Designing a minibinder against the molybdopterin synthase sulfur carrier subunit

The target was the molybdopterin synthase sulfur carrier subunit.

Target sequence: MPPSPETASTAHAESLPETSSESPPETLSVTLRYFAAAAEAAGHPEERLDLPAGTTLAGLREQLAGRDLEMARVIPICSFLVNSVSTPADSLTPLAHGDAVDVLPPFAGG

Starting binder sequence: SRELKRRAQNYVDFAKSQAEGYFEDIPEAQEAYDEIMRMGESGDFDFERIADLLQRMISELRRLGGDNKNQLATLERLREKFRELANQ

Predicted complex (target, then binder):
């Protein structure tokens, strides 16, 4: 089947093999940036993460804190700035595909 | 646009939640902080001005020295965000 011009139909373009492989129908991708102590704990300054659609910031924070002991110590005290929506702890709005999430260490020492 | 103002308000609210009270003994930085907060209260944002005010706060912390890497990281990131808004 050619990738039709005017692909007036939603024809599939790239003969992707879709047998044998589980294709989740809904995922979203976010980019995380870590700063200062958060980057040290994460071991890298940035990563892209694919998440199930419907994942909230709270769910993401739990996943990150569950990675290892350093992340478990640091993530709970970080602030998260979500580029499209500020997501305080009381927000239940799911993350959106393409969100950029900044993970910032505590601003004040006390 | 309304979207840009919404983003700016979110960043200013975040800055307040993080830094309120922090600059009270650093007059030049406190003055910059207060001007930013007044824009947040009025809703009349000047994005380039906010980025410049954040730069002043950053410069004061660098001048004073000490263990302020966390503060600098947040202020520098906010400055980037407001410079992006100014270029929209």

None of these binders was made or assayed; the structures and binding effects are all predictions.

1. As I read the prediction, Q18L was a large loss for binding. In helix 1 of the starting template, Gln18 hydrogen-bonded to target Ser79 and lay against target Phe107. With leucine there, the binder could not be placed reliably. Leucine is similar in size but has no polar group, so I inferred that this spot needed more than nonpolar bulk.

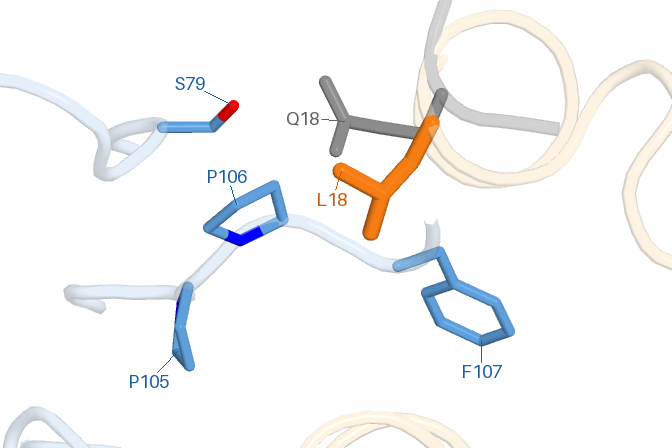
Q18L near target Ser79 and Phe107, with the old side chain in gray, the new one in orange and target residues in blue. Each close-up shows one of several predicted models, with close polar atoms joined by dashes; a bond that most other predictions lack is treated as absent in the text.

2. R7K, A19Y and Q71F in the binder were expected to lower affinity for the target. Lys7 in helix 1 reached target Ser84 and Val85, but neither Tyr19 in that helix nor Phe71 in helix 4 kept its predecessor's contact with target Phe107. The binder shifted, and its Gln18 left target Ser79 and Phe107. The new rings may have crowded the site, though I could not separate the edits.

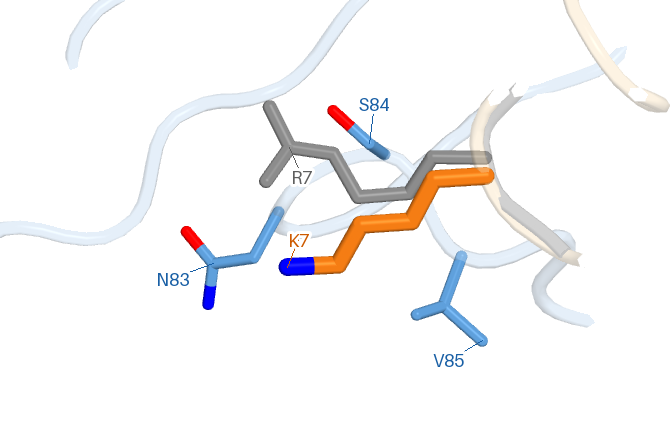
R7K beside target Asn83, Ser84 and Val85, with the old binder laid onto the new pose.

3. Q71Y was likely a major setback. Binder Gln71 had rested against target Phe107 while hydrogen-bonding to its backbone, and the variant gave no trustworthy complex. A flexible amide can do both jobs, whereas a rigid phenol apparently could not replace it in this template.

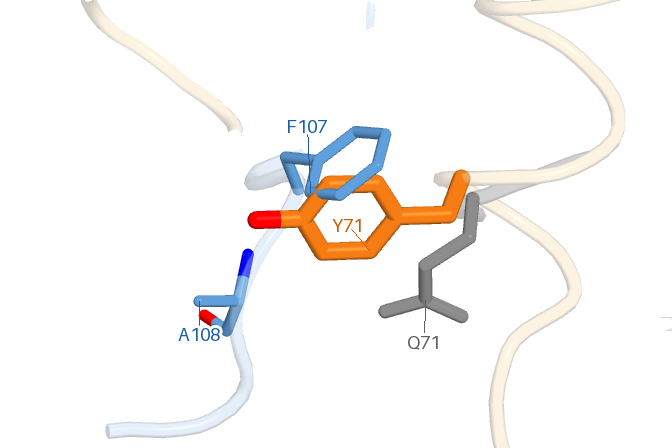
Q71Y near target Phe107 and Ala108, with the variant laid onto the earlier design's pose.

4. Under the Y11F and A73L variant, interaction with the target was predicted to be strongly disfavoured. Binder Tyr11 in helix 1 had covered target Leu81 and hydrogen-bonded to target Asn83, while Ala73 in helix 4 only grazed target Phe35, Ala36 and Leu104. No dependable binding mode remained. Either the missing hydroxyl or a leucine forced into a narrow gap could have been responsible.

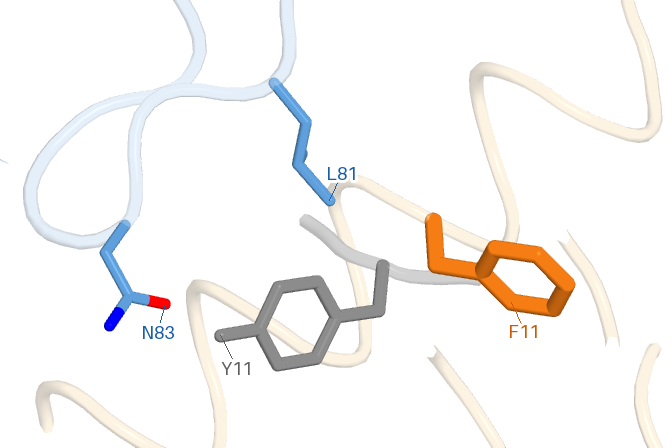
Y11F near target Leu81 and Asn83, with the variant superposed on the earlier design's pose.

5. The way I saw it, A19M with E84R was a predicted gain for binding. Binder Met19 touched target Phe107 as alanine had, and binder Tyr11 settled against target Asn83. Binder position 84 in helix 4 had no lasting target contact before or after. A pliable methionine may fit around an aromatic ring better than a methyl group does, but the charge reversal could have helped indirectly. Both edits entered the template.

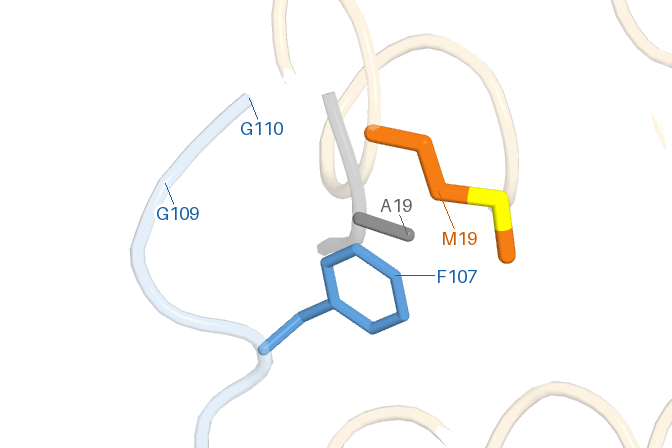
A19M beside target Phe107, Gly109 and Gly110.

6. R7Y in the binder was expected to reduce affinity for the target. Arg7 had only brushed target Asn83 and Ser84. The tyrosine leaned on that serine, but binder Tyr11 no longer sat against the asparagine, which looked to me like a poor exchange along the same target loop.

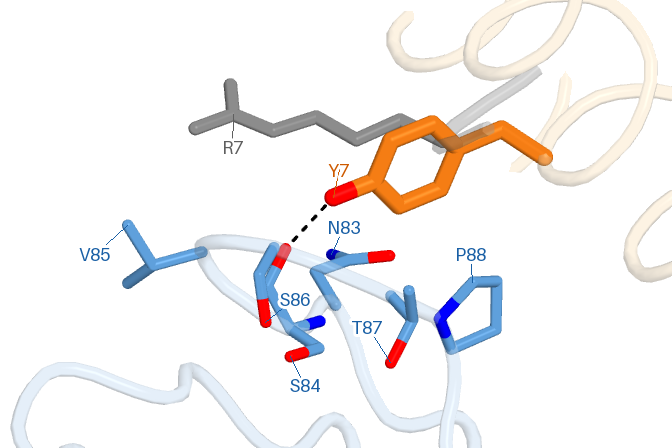
R7Y alongside the target stretch from Asn83 to Pro88.

7. K81R was likely a setback. Binder Lys81 in helix 4 formed a salt bridge with target Asp102. Arginine kept it, lay against target Leu81 and Asn83, and hydrogen-bonded to the backbone of target Val82 and Asn83. The contacts looked richer and did not explain the result.

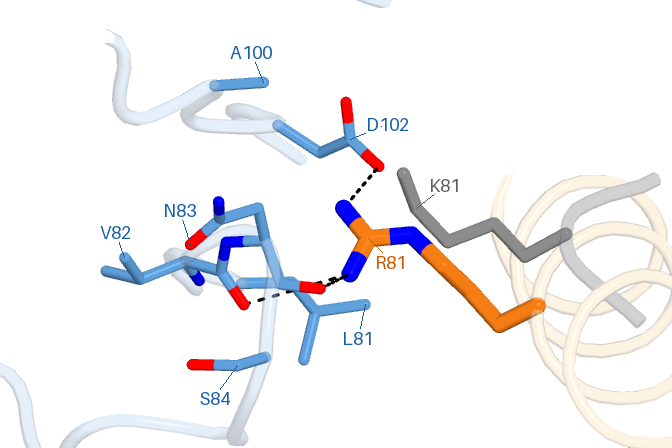
K81R among target Leu81, Val82, Asn83 and Asp102.

8. With R6E, N10R and T74Y, the modelled interaction was heavily disfavoured. In binder helix 1, position 6 stayed out of the interface and position 10 remained marginal. In helix 4, Tyr74 kept the threonine's contact with target Phe107, reached target Leu104 and hydrogen-bonded to the backbone of target Pro105. However, the binder moved, taking its Tyr11 off target Leu81 and Asn83 and its Phe14 off target Ser79.

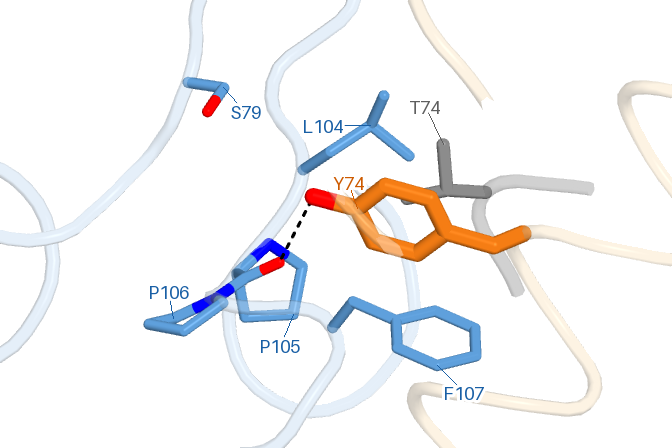
T74Y near target Leu104, Pro105 and Phe107.

9. T74Y alone was, to my eye, a large loss for predicted binding. The tyrosine still met target Phe107, but the binder shifted again. Its Tyr11 gained a hydrogen bond to target Asp102, while its Gln18 lost the one to target Ser79 and its Asn70 left target Pro105. This edit was therefore enough to do serious damage, probably because the ring was too big for the threonine's space.

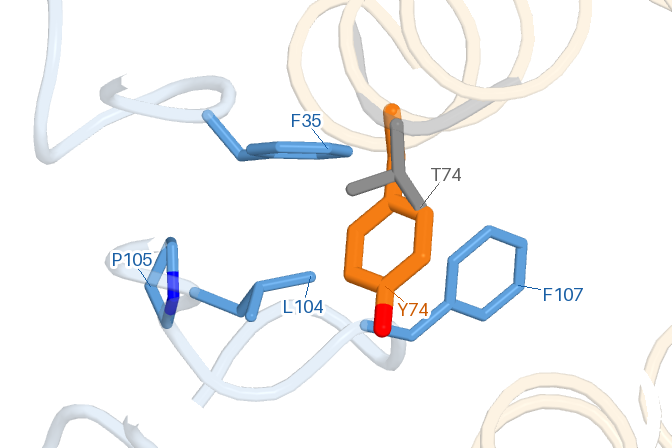
T74Y near target Phe35, Leu104, Pro105 and Phe107, with the old binder laid onto the new pose.

10. R77Y in the binder was expected to raise affinity for the target. Arg77 in helix 4 had lain on target Phe35 and formed a salt bridge with target Asp102, but it also sat near the positive charge of target Arg33. Tyr77 covered target Phe35 and Leu104 and hydrogen-bonded to the aspartate. I inferred that it relieved repulsion while suiting the partly nonpolar face of these strands. The binder resettled, pairing its Lys69 with target Glu40 and its Asn10 with target Ser84, although its Gln18 lost the bond to target Ser79. This variant became the template.

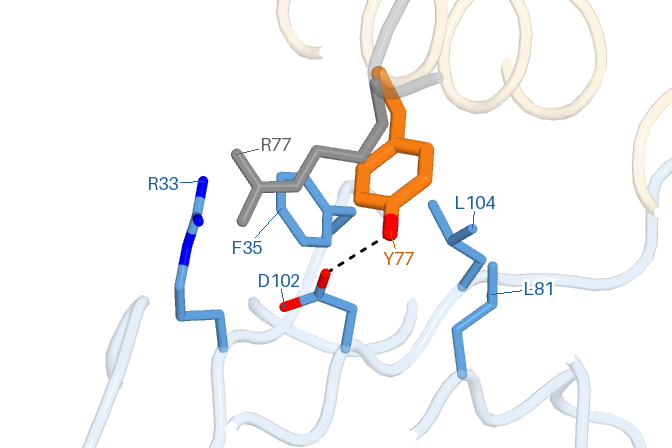
R77Y among target Arg33, Phe35, Asp102 and Leu104.

11. Y11F, F14D and Y22R together were likely a step backward. Binder Phe14 in helix 1 had spanned target Ser79, Leu81, Ser86 and Leu104, a patch that aspartate scarcely reached. Binder Phe11 kept target Ser84 but lost target Leu81, while Arg22 in a binder loop stayed on target Phe107 and added target Ala108. I suspected the short carboxylate facing leucines, though it was never tried alone.

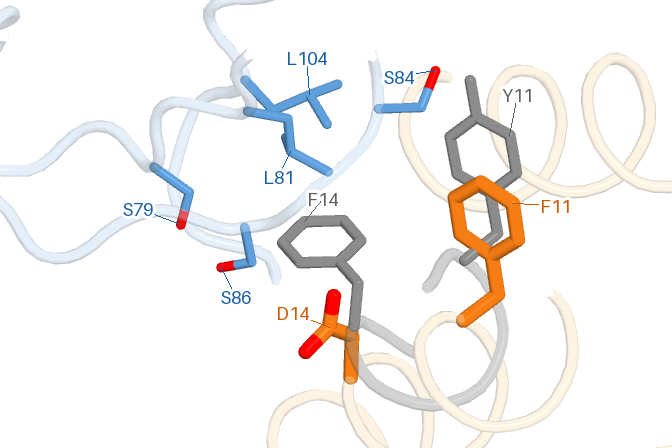
F14D and Y11F near target Leu81, Ser84, Ser86 and Leu104.

12. Under the Q18M and Y22I variant, interaction was predicted to be disfavoured. Both new side chains still touched target Phe107, but binder Asn10 came away from target Ser84 and binder Tyr11 from target Leu81. Removing the amide or the aromatic ring may have changed how helix 1 was seated.

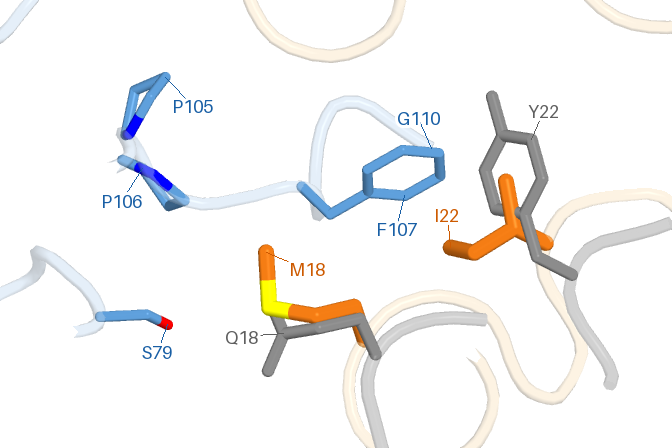
Q18M and Y22I near target Ser79, Pro106 and Phe107.

13. I read F14Y, F23V and Q71Y as a non-event for predicted binding. Binder Tyr14 kept most of its patch but lost target Leu104, and Val23 in the binder loop fell short of target Phe107. Binder Tyr71 lay against target Phe107 and Ala108 without the glutamine's backbone bond. Since Q71Y alone had been so costly, either the newer template or the accompanying edits presumably accommodated it, perhaps through room freed by the valine. The template stayed unchanged.

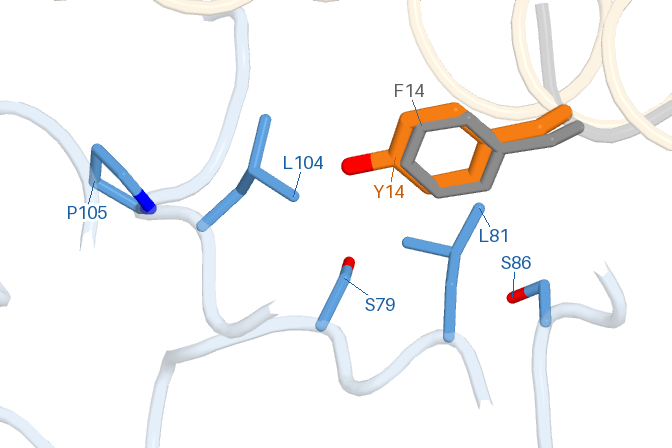
F14Y near target Ser79, Leu81, Ser86 and Leu104.

14. Q18A, Q71D and Y77A in the binder were expected to lower affinity sharply. Both glutamines had flanked target Phe107, and Tyr77 had engaged target Phe35, Asp102 and Leu104. No credible complex emerged, plausibly because the shorter side chains withdrew support from the target's loop and strands at once.

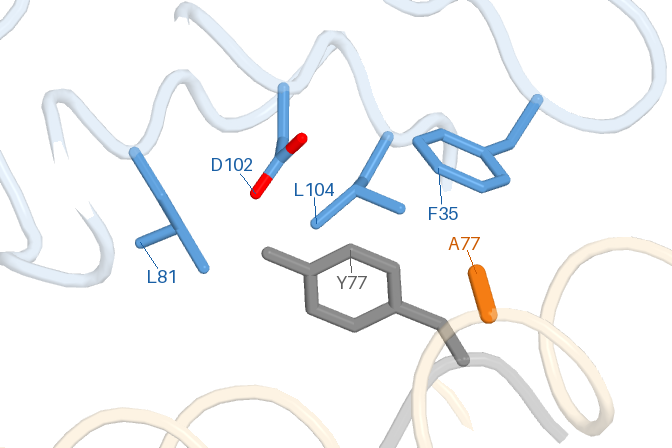
Y77A opposite target Phe35, Leu81, Asp102 and Leu104.

15. The combination of N10R, F14I and Q71H was likely a severe setback. The binder's position became uncertain after replacement of its Asn10, which had hydrogen-bonded to target Ser84, its Phe14 over target Leu81, and its Gln71 at target Phe107. Arginine is longer, isoleucine branched and histidine stiffer than the residue each replaced, so any of them might have spoiled the fit.

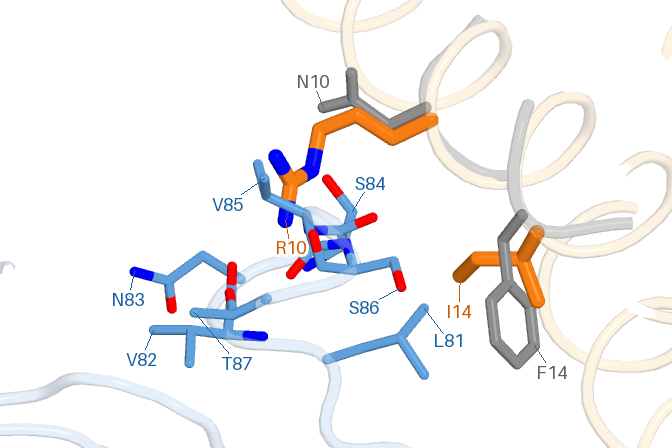
F14I and N10R along target Leu81 to Thr87, with the variant laid onto the earlier design's pose.

16. With F14M and Q71V, the computed interaction was strongly disfavoured, and no reliable placement emerged. Methionine kept binder position 14 nonpolar, though without the flat ring that had covered target Leu81 and Leu104. A valine side chain could not reproduce the bond from binder Gln71 to the target backbone. The cost could have come from either edit or both.

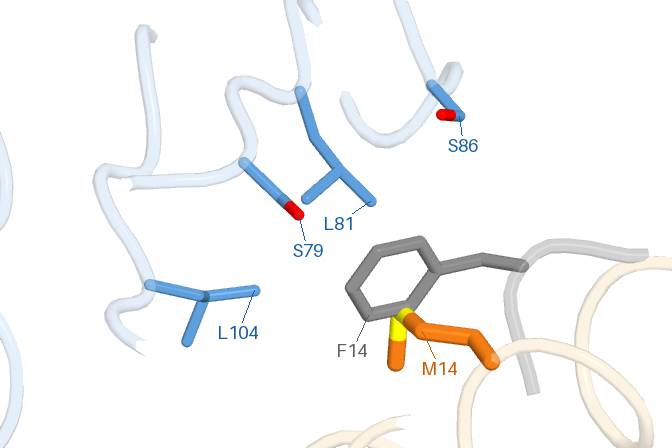
F14M near target Ser79, Leu81, Ser86 and Leu104.

17. As I saw it, R7S with Q18D made little difference to predicted binding. Binder position 7 still only skimmed target Ser84, and binder Asp18 stayed against target Phe107. Gln18 had no bond to target Ser79 to lose in this template, which may be why a shorter polar residue was tolerated. Neither edit was carried forward.

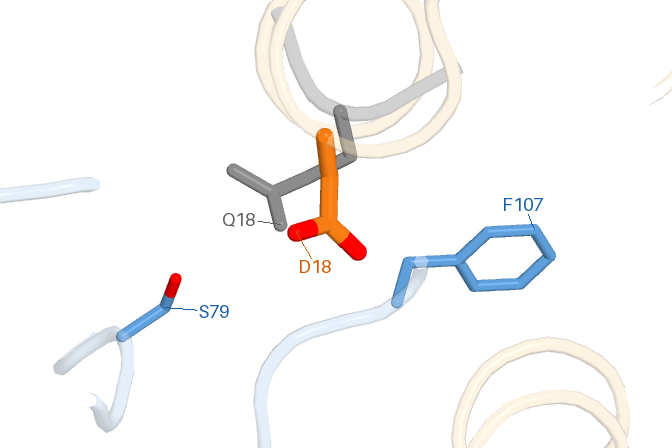
Q18D beside target Ser79 and Phe107.

18. M19Q and L75G in the binder were expected to cut affinity greatly. Gln19 lost the methionine's contact with target Phe107, and Gly75 in helix 4 gave up the leucine's glancing one. Binder Asn10 and Tyr11 also left target Ser84 and Leu81, respectively. Besides thinning the nonpolar cover around the target ring, the pair may have loosened the binder's fold, since glycine supports helices poorly.

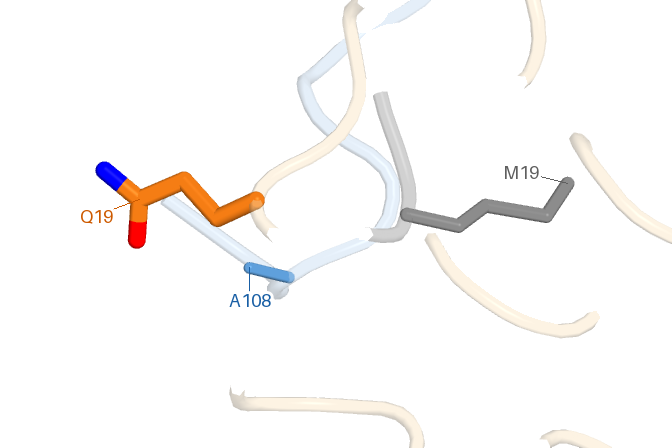
M19Q near target Ala108, with the old binder superposed on the new pose.

19. Y11L, F14L and D67T together were likely an improvement. Binder Leu11 made only light contact with target Leu81 and Ser84, and binder Leu14 retained target Leu81 and Ser86. Position 67, in a binder loop, stayed clear of the target. Binder Asn10 moved its hydrogen bond from target Ser84 to the backbone of target Ser86, and binder Gln18 regained its bond to target Ser79. Smaller nonpolar side chains may have let helix 1 sit better, although no edit was isolated. All three were kept.

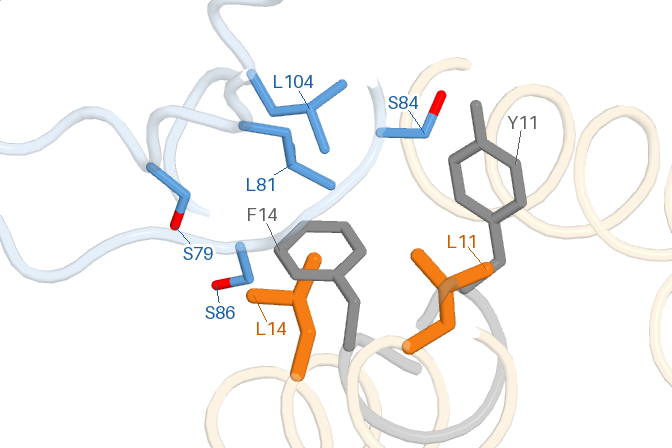
F14L and Y11L near target Ser79, Leu81, Ser84 and Ser86.

The best design carried Y11L, F14L, A19M, D67T, R77Y and E84R. It was predicted to bind far better than the start, with a confidently modelled interface.

Final binder sequence: SRELKRRAQNLVDLAKSQMEGYFEDIPEAQEAYDEIMRMGESGDFDFERIADLLQRMISELRRLGGTNKNQLATLEYLREKFRRLANQ

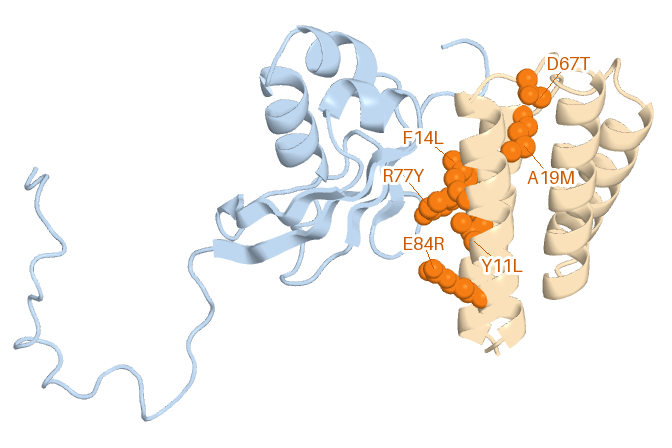
The final complex, with the target in pale blue, the binder in pale orange and side chains that differ from the start as orange spheres.

The predictions favoured a binder that enclosed target Phe107. Binder Met19, Tyr22, Phe23 and Leu75 supplied nonpolar surface around it, Thr74 a compact neighbour, and Gln18 and Gln71 hydrogen bonds to its backbone. Over the target's strands, they favoured an uncharged aromatic at binder position 77, able to cover target Phe35 and Leu104 and hydrogen-bond to target Asp102, with binder Lys81 providing the salt bridge. Leucines at binder positions 11 and 14 did well as part of a combined edit. Polar side chains completed the rim, with binder Asn10 and Asn70 bonding to the backbone of target Ser86 and Ala37, respectively, and binder Lys69 pairing with target Glu40.

In the binder, the predictions argued against leucine at 18, tyrosine at 7 or 74, and arginine at 81, each of which fared poorly alone. Combined edits suggested also avoiding a charge at 14 and the loss of nonpolar bulk at 19 and 75. Replacing binder Gln71 was tolerated in only one combination, so the predictions favoured keeping that amide against the backbone of target Phe107.